Biochemist: The target is a plasmid stabilization protein from Actinomycetota: MPERITSYHVEFTSKARKQLKKFDRFDARIIVTWIQKNLEGCEDPRALGKGLTSNRSGEWRYRVGSYRILAYIHDQKVTIEVFAIGHRKDIYDA

The starting design is a nanobody, numbered sequentially along its chain rather than by an antibody scheme: EVQLVESGGGLVQPGRSLTLSCAASGFVNIFSTMGWYRQAPGKQRELVAAIYQRSTNYADSVKGRFTISRDNAKNSIYLQMNSLRPEDTALYYCALQLINTVSLPVGNVDYWGQGTQVTVSS

This is the structural model for those sequences.
Amino acid sequence: MPERITSYHVEFTSKARKQLKKFDRFDARIIVTWIQKNLEGCEDPRALGKGLTSNRSGEWRYRVGSYRILAYIHDQKVTIEVFAIGHRKDIYDA
Amino acid sequence: EVQLVESGGGLVQPGRSLTLSCAASGFVNIFSTMGWYRQAPGKQRELVAAIYQRSTNYADSVKGRFTISRDNAKNSIYLQMNSLRPEDTALYYCALQLINTVSLPVGNVDYWGQGTQVTVSS
Repeated sequence: MPERITSYHVEFTSKARKQLKKFDRFDARIIVTWIQKNLEGCEDPRALGKGLTSNRSGEWRYRVGSYRILAYIHDQKVTIEVFAIGHRKDIYDA
Repeated sequence: EVQLVESGGGLVQPGRSLTLSCAASGFVNIFSTMGWYRQAPGKQRELVAAIYQRSTNYADSVKGRFTISRDNAKNSIYLQMNSLRPEDTALYYCALQLINTVSLPVGNVDYWGQGTQVTVSS
């Protein structure tokens, strides 16, 4: 197989990191494990979750239990930038 | 749920070497940063060295003398300390940051070990 498989890398903004630190450590572990399994190294970051608006294909929302992960998908950098994590009651979607 | 256990501290003469070890038990993920901090009496806790995946970061005072390494299979990090000086005398703490940042500032550390004493004296 090709040596250069396009694989997305996950990055976290400072805001997302602070939000994750406020969670119960068990919940934080569940969220991080999900991200590691499903997003880090993936070939299609849009295979899961939903777009936030019809006009913003770069903005994406993922669900992990009662939590939501908001991300920008930067195809040119092959990067998923997680910018917010929170309970579904605290997260706006489009 | 993560525990960090340091070992390898002791009393050594100036110019000698020590290797510190830190084993993490529990869940450690690929986004985590691990590192070493130290605190001398009456001083603030300071970063010594940090490692995230293949990237390392060192305090200026230890560059060229100390080397951090990581064994992912054992969830462990090591600090090789060469050319030790009396100024390196401190309690050395293993630290883990669950989600990597650009650096490993003290305020971002999620788990601390109990510390292992390094004393450099004649």

How does it sit on the target?

Structural biologist: Every structure and outcome here comes from a computational prediction, and none is measured. The nanobody lays CDR1 and CDR3 against a largely helical surface. In CDR1, Phe27 rests on target Arg29, and Asn29 on target Val32. Ile30 lies against target Gln36 and Glu40, with a backbone hydrogen bond to Gln36. Phe31 meets the target's Val10, Phe12, Val32, Ile35, Gln36 and Glu40. In CDR3, Ile99 contacts target Phe12, Arg17, Leu20 and Val32, while Thr101 meets target Arg17 and Tyr111 meets target Arg25.

Biochemist: If this design acquires isoleucine 30 to serine and phenylalanine 31 to arginine, which way does binding move?

Structural biologist: Downward, the prediction says, and the candidate cannot be placed reliably on the target. Arginine brings a charge to the largely hydrophobic patch that Phe31 covers, which is plausibly costly, though either edit could contribute. The starting design stays.

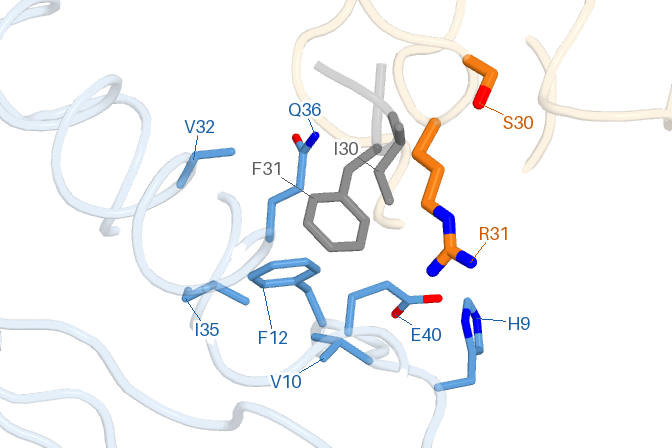
Isoleucine 30 to serine and phenylalanine 31 to arginine, overlaid on the earlier pose near target Phe12, Val32 and Gln36, with old side chains gray, new ones orange and target residues blue. The close-ups each come from a single predicted structure, whose polar contacts are dashed; the text follows the consensus of the predictions, so the two can differ.

Biochemist: Would a candidate with asparagine 29 to aspartate and phenylalanine 31 to isoleucine bind less well than the start?

Structural biologist: Yes, it is predicted to bind less well, with no dependable pose. Isoleucine is hydrophobic but may not span target Val10, Phe12 and Ile35 as a ring does. The new charge at binder position 29 could also matter.

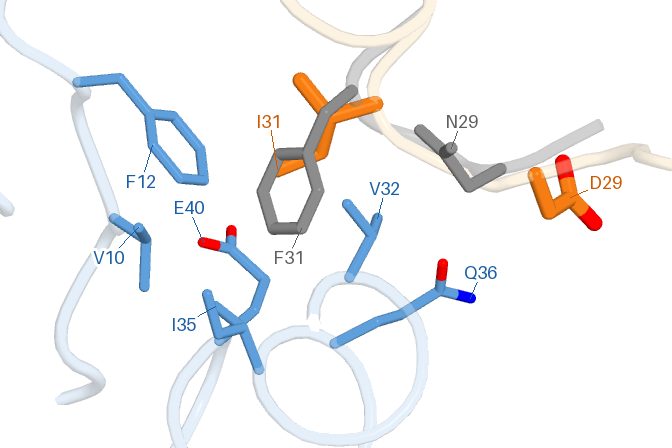
Asparagine 29 to aspartate and phenylalanine 31 to isoleucine, overlaid on the earlier pose near target Val10, Phe12 and Val32.

Biochemist: Does glycine 107 to glutamine with tyrosine 111 to valine improve binding, or is it a liability?

Structural biologist: Neither; the pair is modelled as neutral and is not kept. Binder position 107 has no lasting contact either way, and Val111 loses the tyrosine's contact with target Arg25, which therefore seems dispensable.

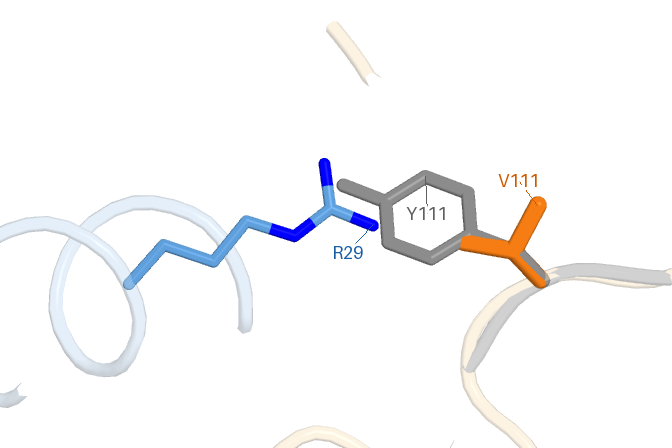
Tyrosine 111 to valine near target Arg29, with the old binder overlaid on the new pose.

Biochemist: Suppose the design takes asparagine 100 to aspartate. Where does binding go?

Structural biologist: Probably nowhere; the prediction stays flat. Both residues only graze target Arg17. Elsewhere, binder Asp110 gains a salt bridge with target Arg25, but without evident benefit, so Asn100 remains.

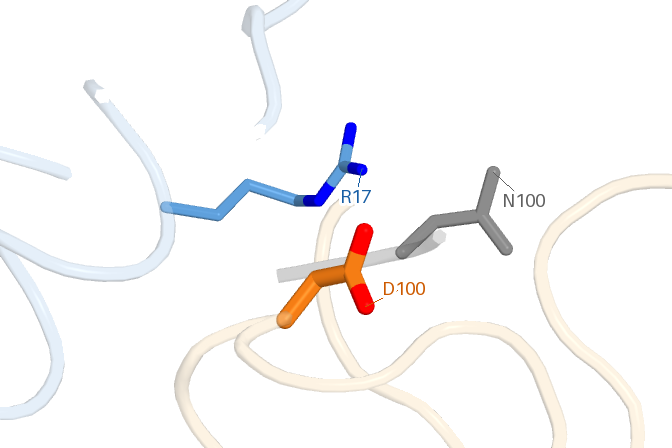
Asparagine 100 to aspartate beside target Arg17.

Biochemist: Would the asparagine 29 to serine candidate bind less well?

Structural biologist: No, it is predicted to bind better, and becomes the best design so far. Asn29 presses on target Val32, whereas serine only brushes Val32 and Gln36. The contacts do not explain the gain, though a smaller residue may let CDR1 settle more comfortably.

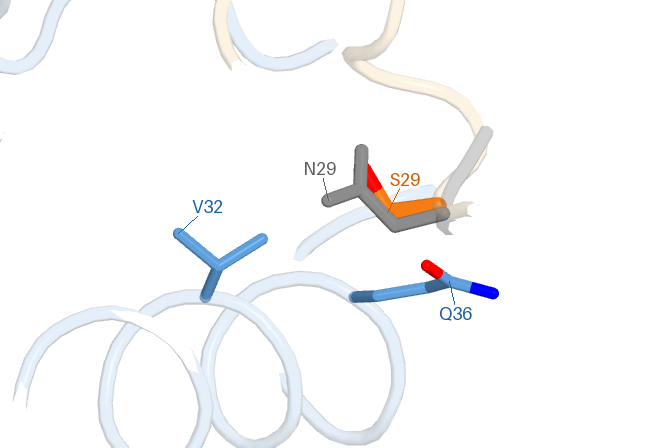
Asparagine 29 to serine beside target Val32 and Gln36.

Biochemist: With Ser29 carried forward, do phenylalanine 27 to histidine and phenylalanine 31 to methionine help or hurt?

Structural biologist: They are a large predicted liability, and no trustworthy pose emerges. Histidine is more polar than the ring lying on target Arg29 and Val32, and methionine puts a flexible chain in place of the flat ring beside target Phe12. Either could loosen the packing.

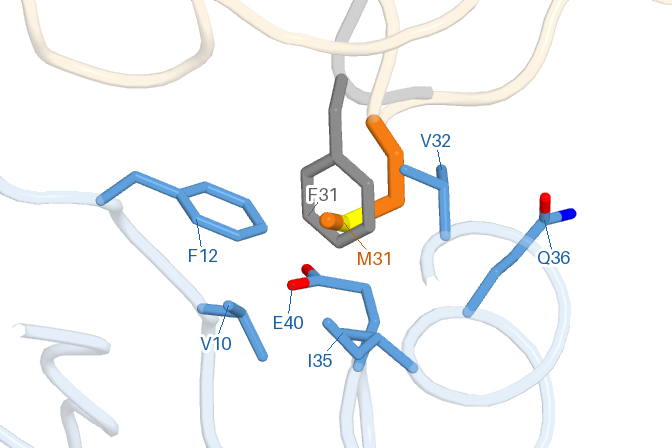
Phenylalanine 31 to methionine among target Val10, Phe12, Val32 and Ile35.

Biochemist: If the best design so far acquires serine 29 to arginine, which direction does binding take?

Structural biologist: Steeply downward in the prediction, with the placement uncertain. Serine fares better than asparagine here and arginine far worse than serine, which suggests limited room beside target Val32 and Gln36. Positive charge may also be unwelcome near an arginine-rich surface.

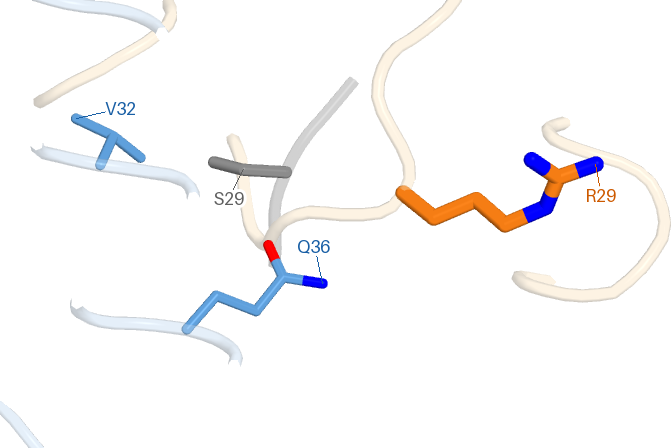
Serine 29 to arginine, overlaid on the earlier pose near target Val32 and Gln36.

Biochemist: Would isoleucine 30 to serine, by itself, weaken binding?

Structural biologist: No, the candidate is expected to bind about as well. Serine gives up packing against target Gln36 and Glu40, but keeps the backbone hydrogen bond and adds another to Gln36. Binder Leu98 also settles against target Arg25, Ala28 and Arg29. Ile30 stays, but this tolerance points to Arg31 as the likelier problem in the earlier pairing.

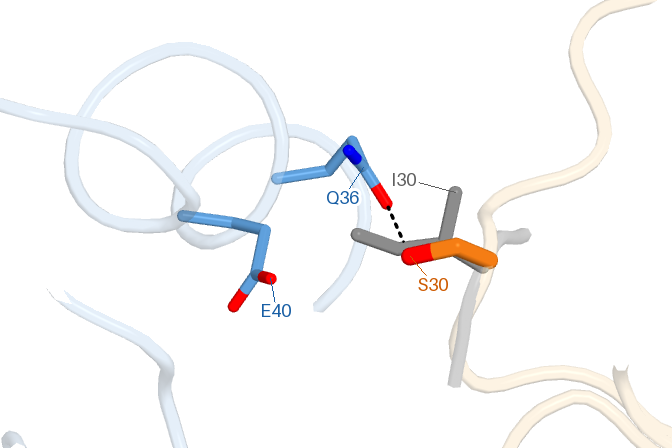
Isoleucine 30 to serine beside target Gln36 and Glu40.

Biochemist: Is glutamine 53 to valine with tyrosine 111 to aspartate an improvement or a liability?

Structural biologist: A liability, as modelled, and the pose is unresolved. Gln53, in CDR2, hydrogen bonds to target His9, which a valine side chain cannot do. Aspartate removes the ring against target Arg25. Since valine is tolerated at binder position 111, I suspect the CDR2 edit, but aspartate may carry its own cost.

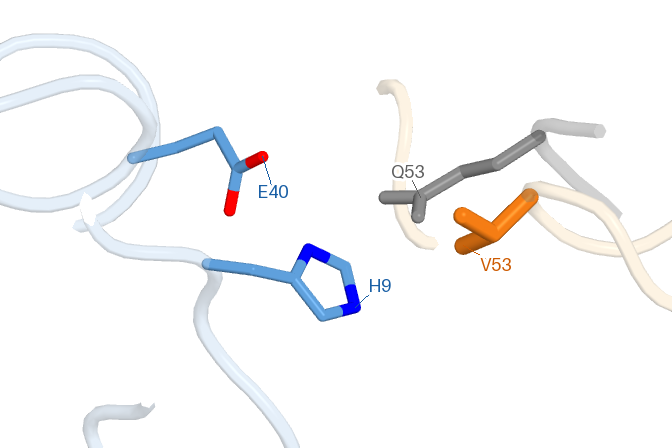
Glutamine 53 to valine near target His9 and Glu40.

Biochemist: With isoleucine 30 to tyrosine and threonine 101 to aspartate, which way would binding move?

Structural biologist: It is predicted to stay level, so neither is adopted. Tyr30 preserves the backbone bond to target Gln36 and the packing against Gln36 and Glu40. Thr101 only skims target Arg17 and Lys21 in the best design so far, while Asp101 forms a salt bridge with Arg17. The cost of stripping water from those charges may offset their attraction.

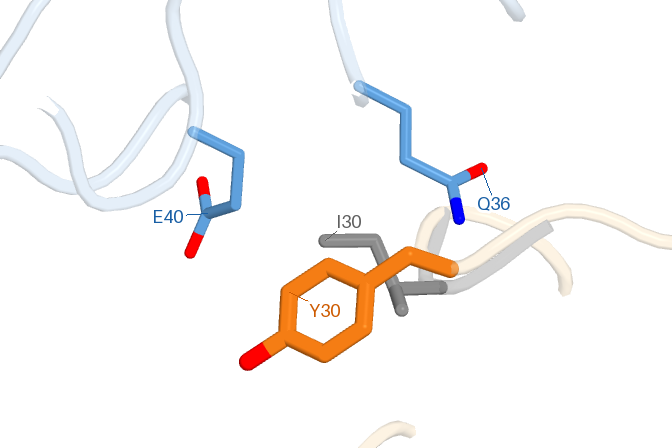
Isoleucine 30 to tyrosine beside target Gln36 and Glu40.

Biochemist: Would a candidate with glutamine 97 to glutamate and leucine 98 to phenylalanine bind less well?

Structural biologist: No, it binds better in the prediction, and both edits join Ser29 in the best design so far. Gln97 hardly reaches target Lys21, but glutamate lies against it and forms a salt bridge. Leu98 just grazes target Arg25, but phenylalanine spreads across Arg25, Ala28 and Val32, along one face of a helix. Charge pairing and broader packing both plausibly help, and their shares cannot be separated.

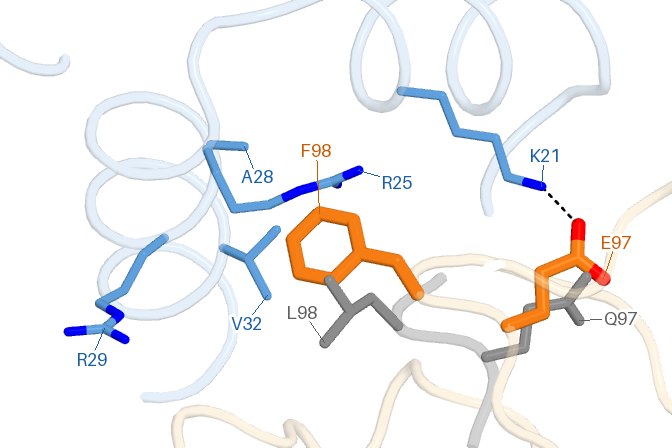
Glutamine 97 to glutamate and leucine 98 to phenylalanine beside target Lys21, Arg25, Ala28 and Val32.

Biochemist: On that design, do phenylalanine 31 to isoleucine and tyrosine 111 to tryptophan improve binding or impair it?

Structural biologist: They impair predicted binding. Ile31 keeps target Phe12 and Val32 but loses Val10, Ile35 and Gln36. Binder Phe98 and Ile99 also shed contacts, although Ile30 and Thr101 gain some. Tryptophan, like tyrosine, scarcely meets target Arg25, so poorer filling at binder position 31 is the likelier cause.

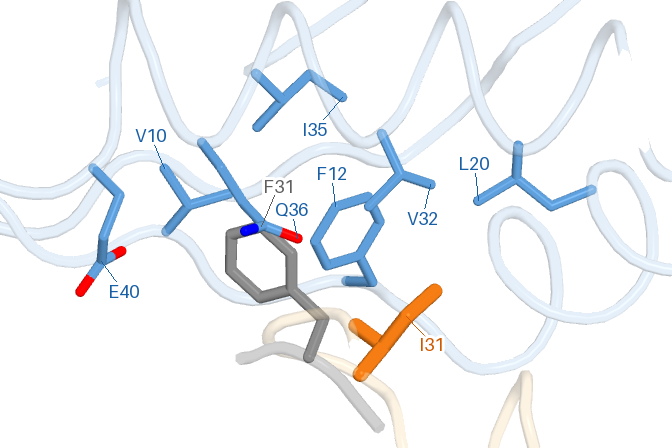
Phenylalanine 31 to isoleucine among target Val10, Phe12, Val32 and Ile35.

Biochemist: Imagine isoleucine 99 to valine. Does binding rise or fall?

Structural biologist: Most likely neither; the computed outcome is flat. Ile99 now contacts target Phe12 and Leu20, and valine keeps both while also meeting Arg17. The smaller branched side chain seems sufficient, but Ile99 is retained.

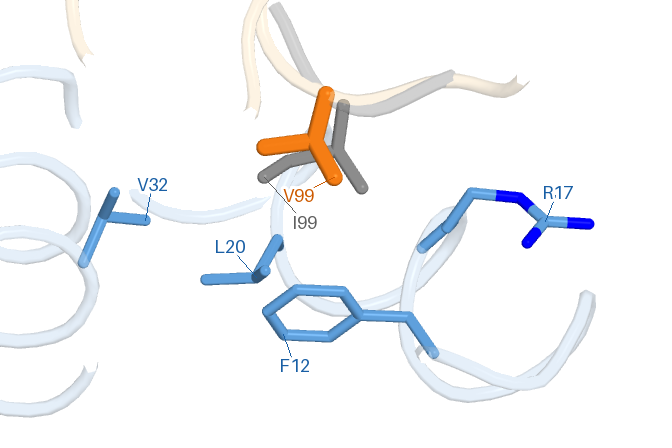
Isoleucine 99 to valine near target Phe12, Arg17 and Leu20.

Biochemist: Would the tyrosine 111 to leucine candidate bind less well?

Structural biologist: No, about as well, by prediction. The faint touch on target Arg25 disappears, and binder Ile99 loses its contact with target Phe12. Binder position 111 again looks peripheral, and the tyrosine stays.

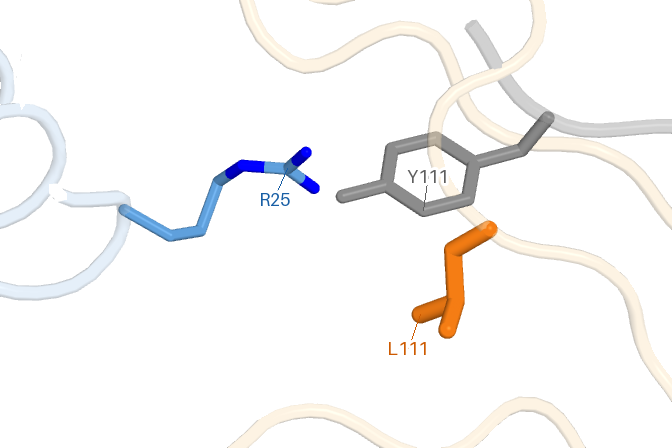
Tyrosine 111 to leucine near target Arg25.

Biochemist: Is phenylalanine 31 to glutamate with tyrosine 111 to tryptophan a benefit or a liability?

Structural biologist: A severe predicted liability, leaving no reliable pose. Glutamate would put a carboxylate among target Val10, Phe12 and Ile35, where burying a charge should be costly. The earlier Ile31 candidate also carries Trp111 and suffers less, which supports that reading.

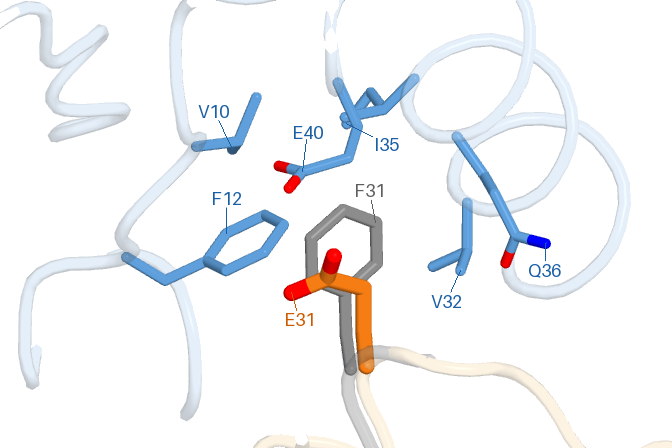
Phenylalanine 31 to glutamate, overlaid on the earlier pose near target Val10, Phe12 and Ile35.

Biochemist: If the best design so far takes isoleucine 30 to threonine and isoleucine 99 to leucine, where does binding head?

Structural biologist: Downward, according to the prediction. Thr30 holds on to target Gln36 but loses Glu40. Leu99 keeps target Phe12 and Leu20, and adds packing and a backbone hydrogen bond with Arg17. These contacts leave the decline unexplained. Because binder position 30 accepts serine and tyrosine, leucine's different branching may be responsible.

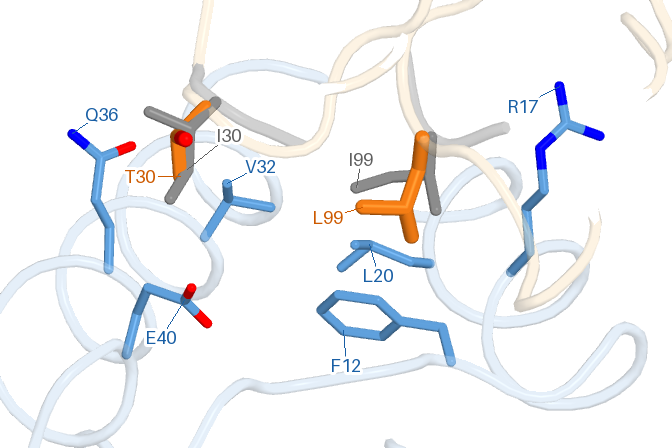
Isoleucine 30 to threonine and isoleucine 99 to leucine near target Phe12, Arg17, Leu20 and Gln36.

Biochemist: Would phenylalanine 27 to alanine with isoleucine 99 to leucine bind less well?

Structural biologist: Yes, far less well, as modelled. Ala27 still touches target Arg29 but no longer reaches Val32, while Leu99 again meets target Phe12, Arg17 and Leu20. The drop exceeds that of the other Leu99 candidate, suggesting that the Phe27 ring matters, although no candidate changes it alone.

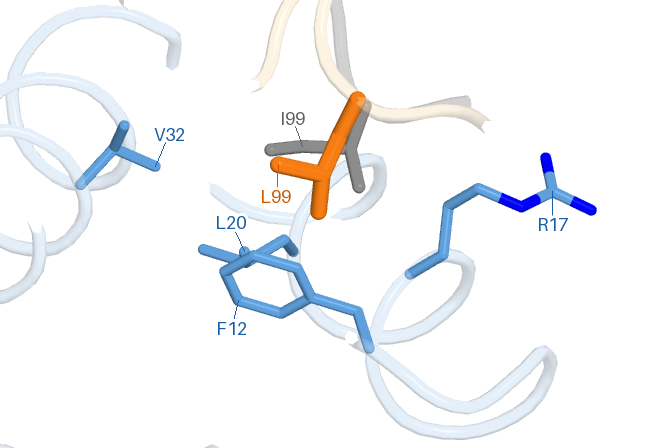
Isoleucine 99 to leucine near target Phe12, Arg17, Leu20 and Val32.

Biochemist: Do asparagine 100 to glycine and asparagine 108 to aspartate improve binding, or are they a liability?

Structural biologist: They greatly improve predicted binding, and both are kept. The contacts hardly account for it: Gly100 still only brushes target Arg17, Asp108 retains the backbone hydrogen bond to target Lys21, and binder Ile99 gains contact with target Val32. Glycine may let CDR3 bend more favorably, and aspartate may complement the lysine's charge, but neither can take sole credit.

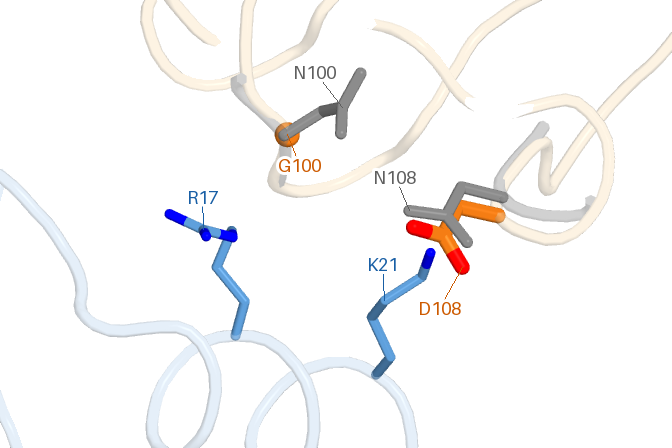
Asparagine 100 to glycine and asparagine 108 to aspartate near target Arg17 and Lys21.

Biochemist: Which design comes out best overall?

Structural biologist: The one carrying Ser29, Glu97, Phe98, Gly100 and Asp108. It has a confidently modelled interface and is predicted to bind far better than the start. Its sequence is: EVQLVESGGGLVQPGRSLTLSCAASGFVSIFSTMGWYRQAPGKQRELVAAIYQRSTNYADSVKGRFTISRDNAKNSIYLQMNSLRPEDTALYYCALEFIGTVSLPVGDVDYWGQGTQVTVSS

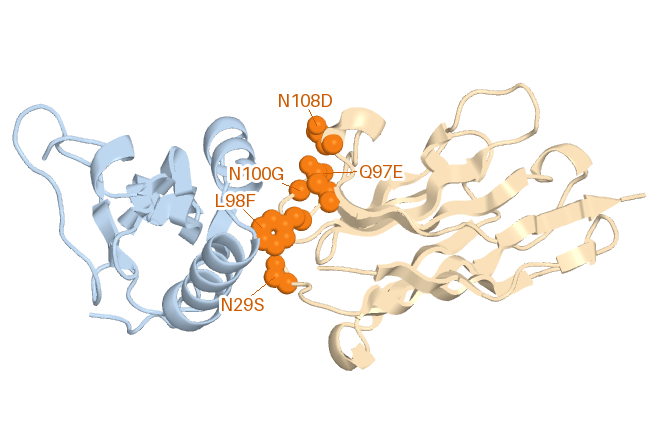
The whole final complex, with the target pale blue, the binder pale orange and side chains that differ from the start as orange spheres.

Biochemist: So what does this target want from a binder?

Structural biologist: The predictions favor hydrophobic packing with acidic residues alongside. Binder Phe31 covers target Val10, Phe12 and Ile35, while Phe27 and Phe98 lay their rings on the helix around target Val32. Isoleucine or valine at binder position 99 suits target Phe12 and Leu20. Around target Lys21, binder Glu97 and Asp110 form salt bridges, and Asp108 makes a backbone hydrogen bond. The predictions also favor a small serine at binder position 29, and Gly100 together with Asp108.

Binder position 30, whose backbone bond survives several side chains, and the peripheral position 111 allow more variety. Avoid arginine at 29 and replacements for Phe31, especially charged ones. Be wary of losing Phe27 or Gln53, or of introducing Leu99, though that evidence comes from paired edits. A new salt bridge is no guarantee either: the candidates gaining one with target Arg17 or Arg25 show no predicted improvement.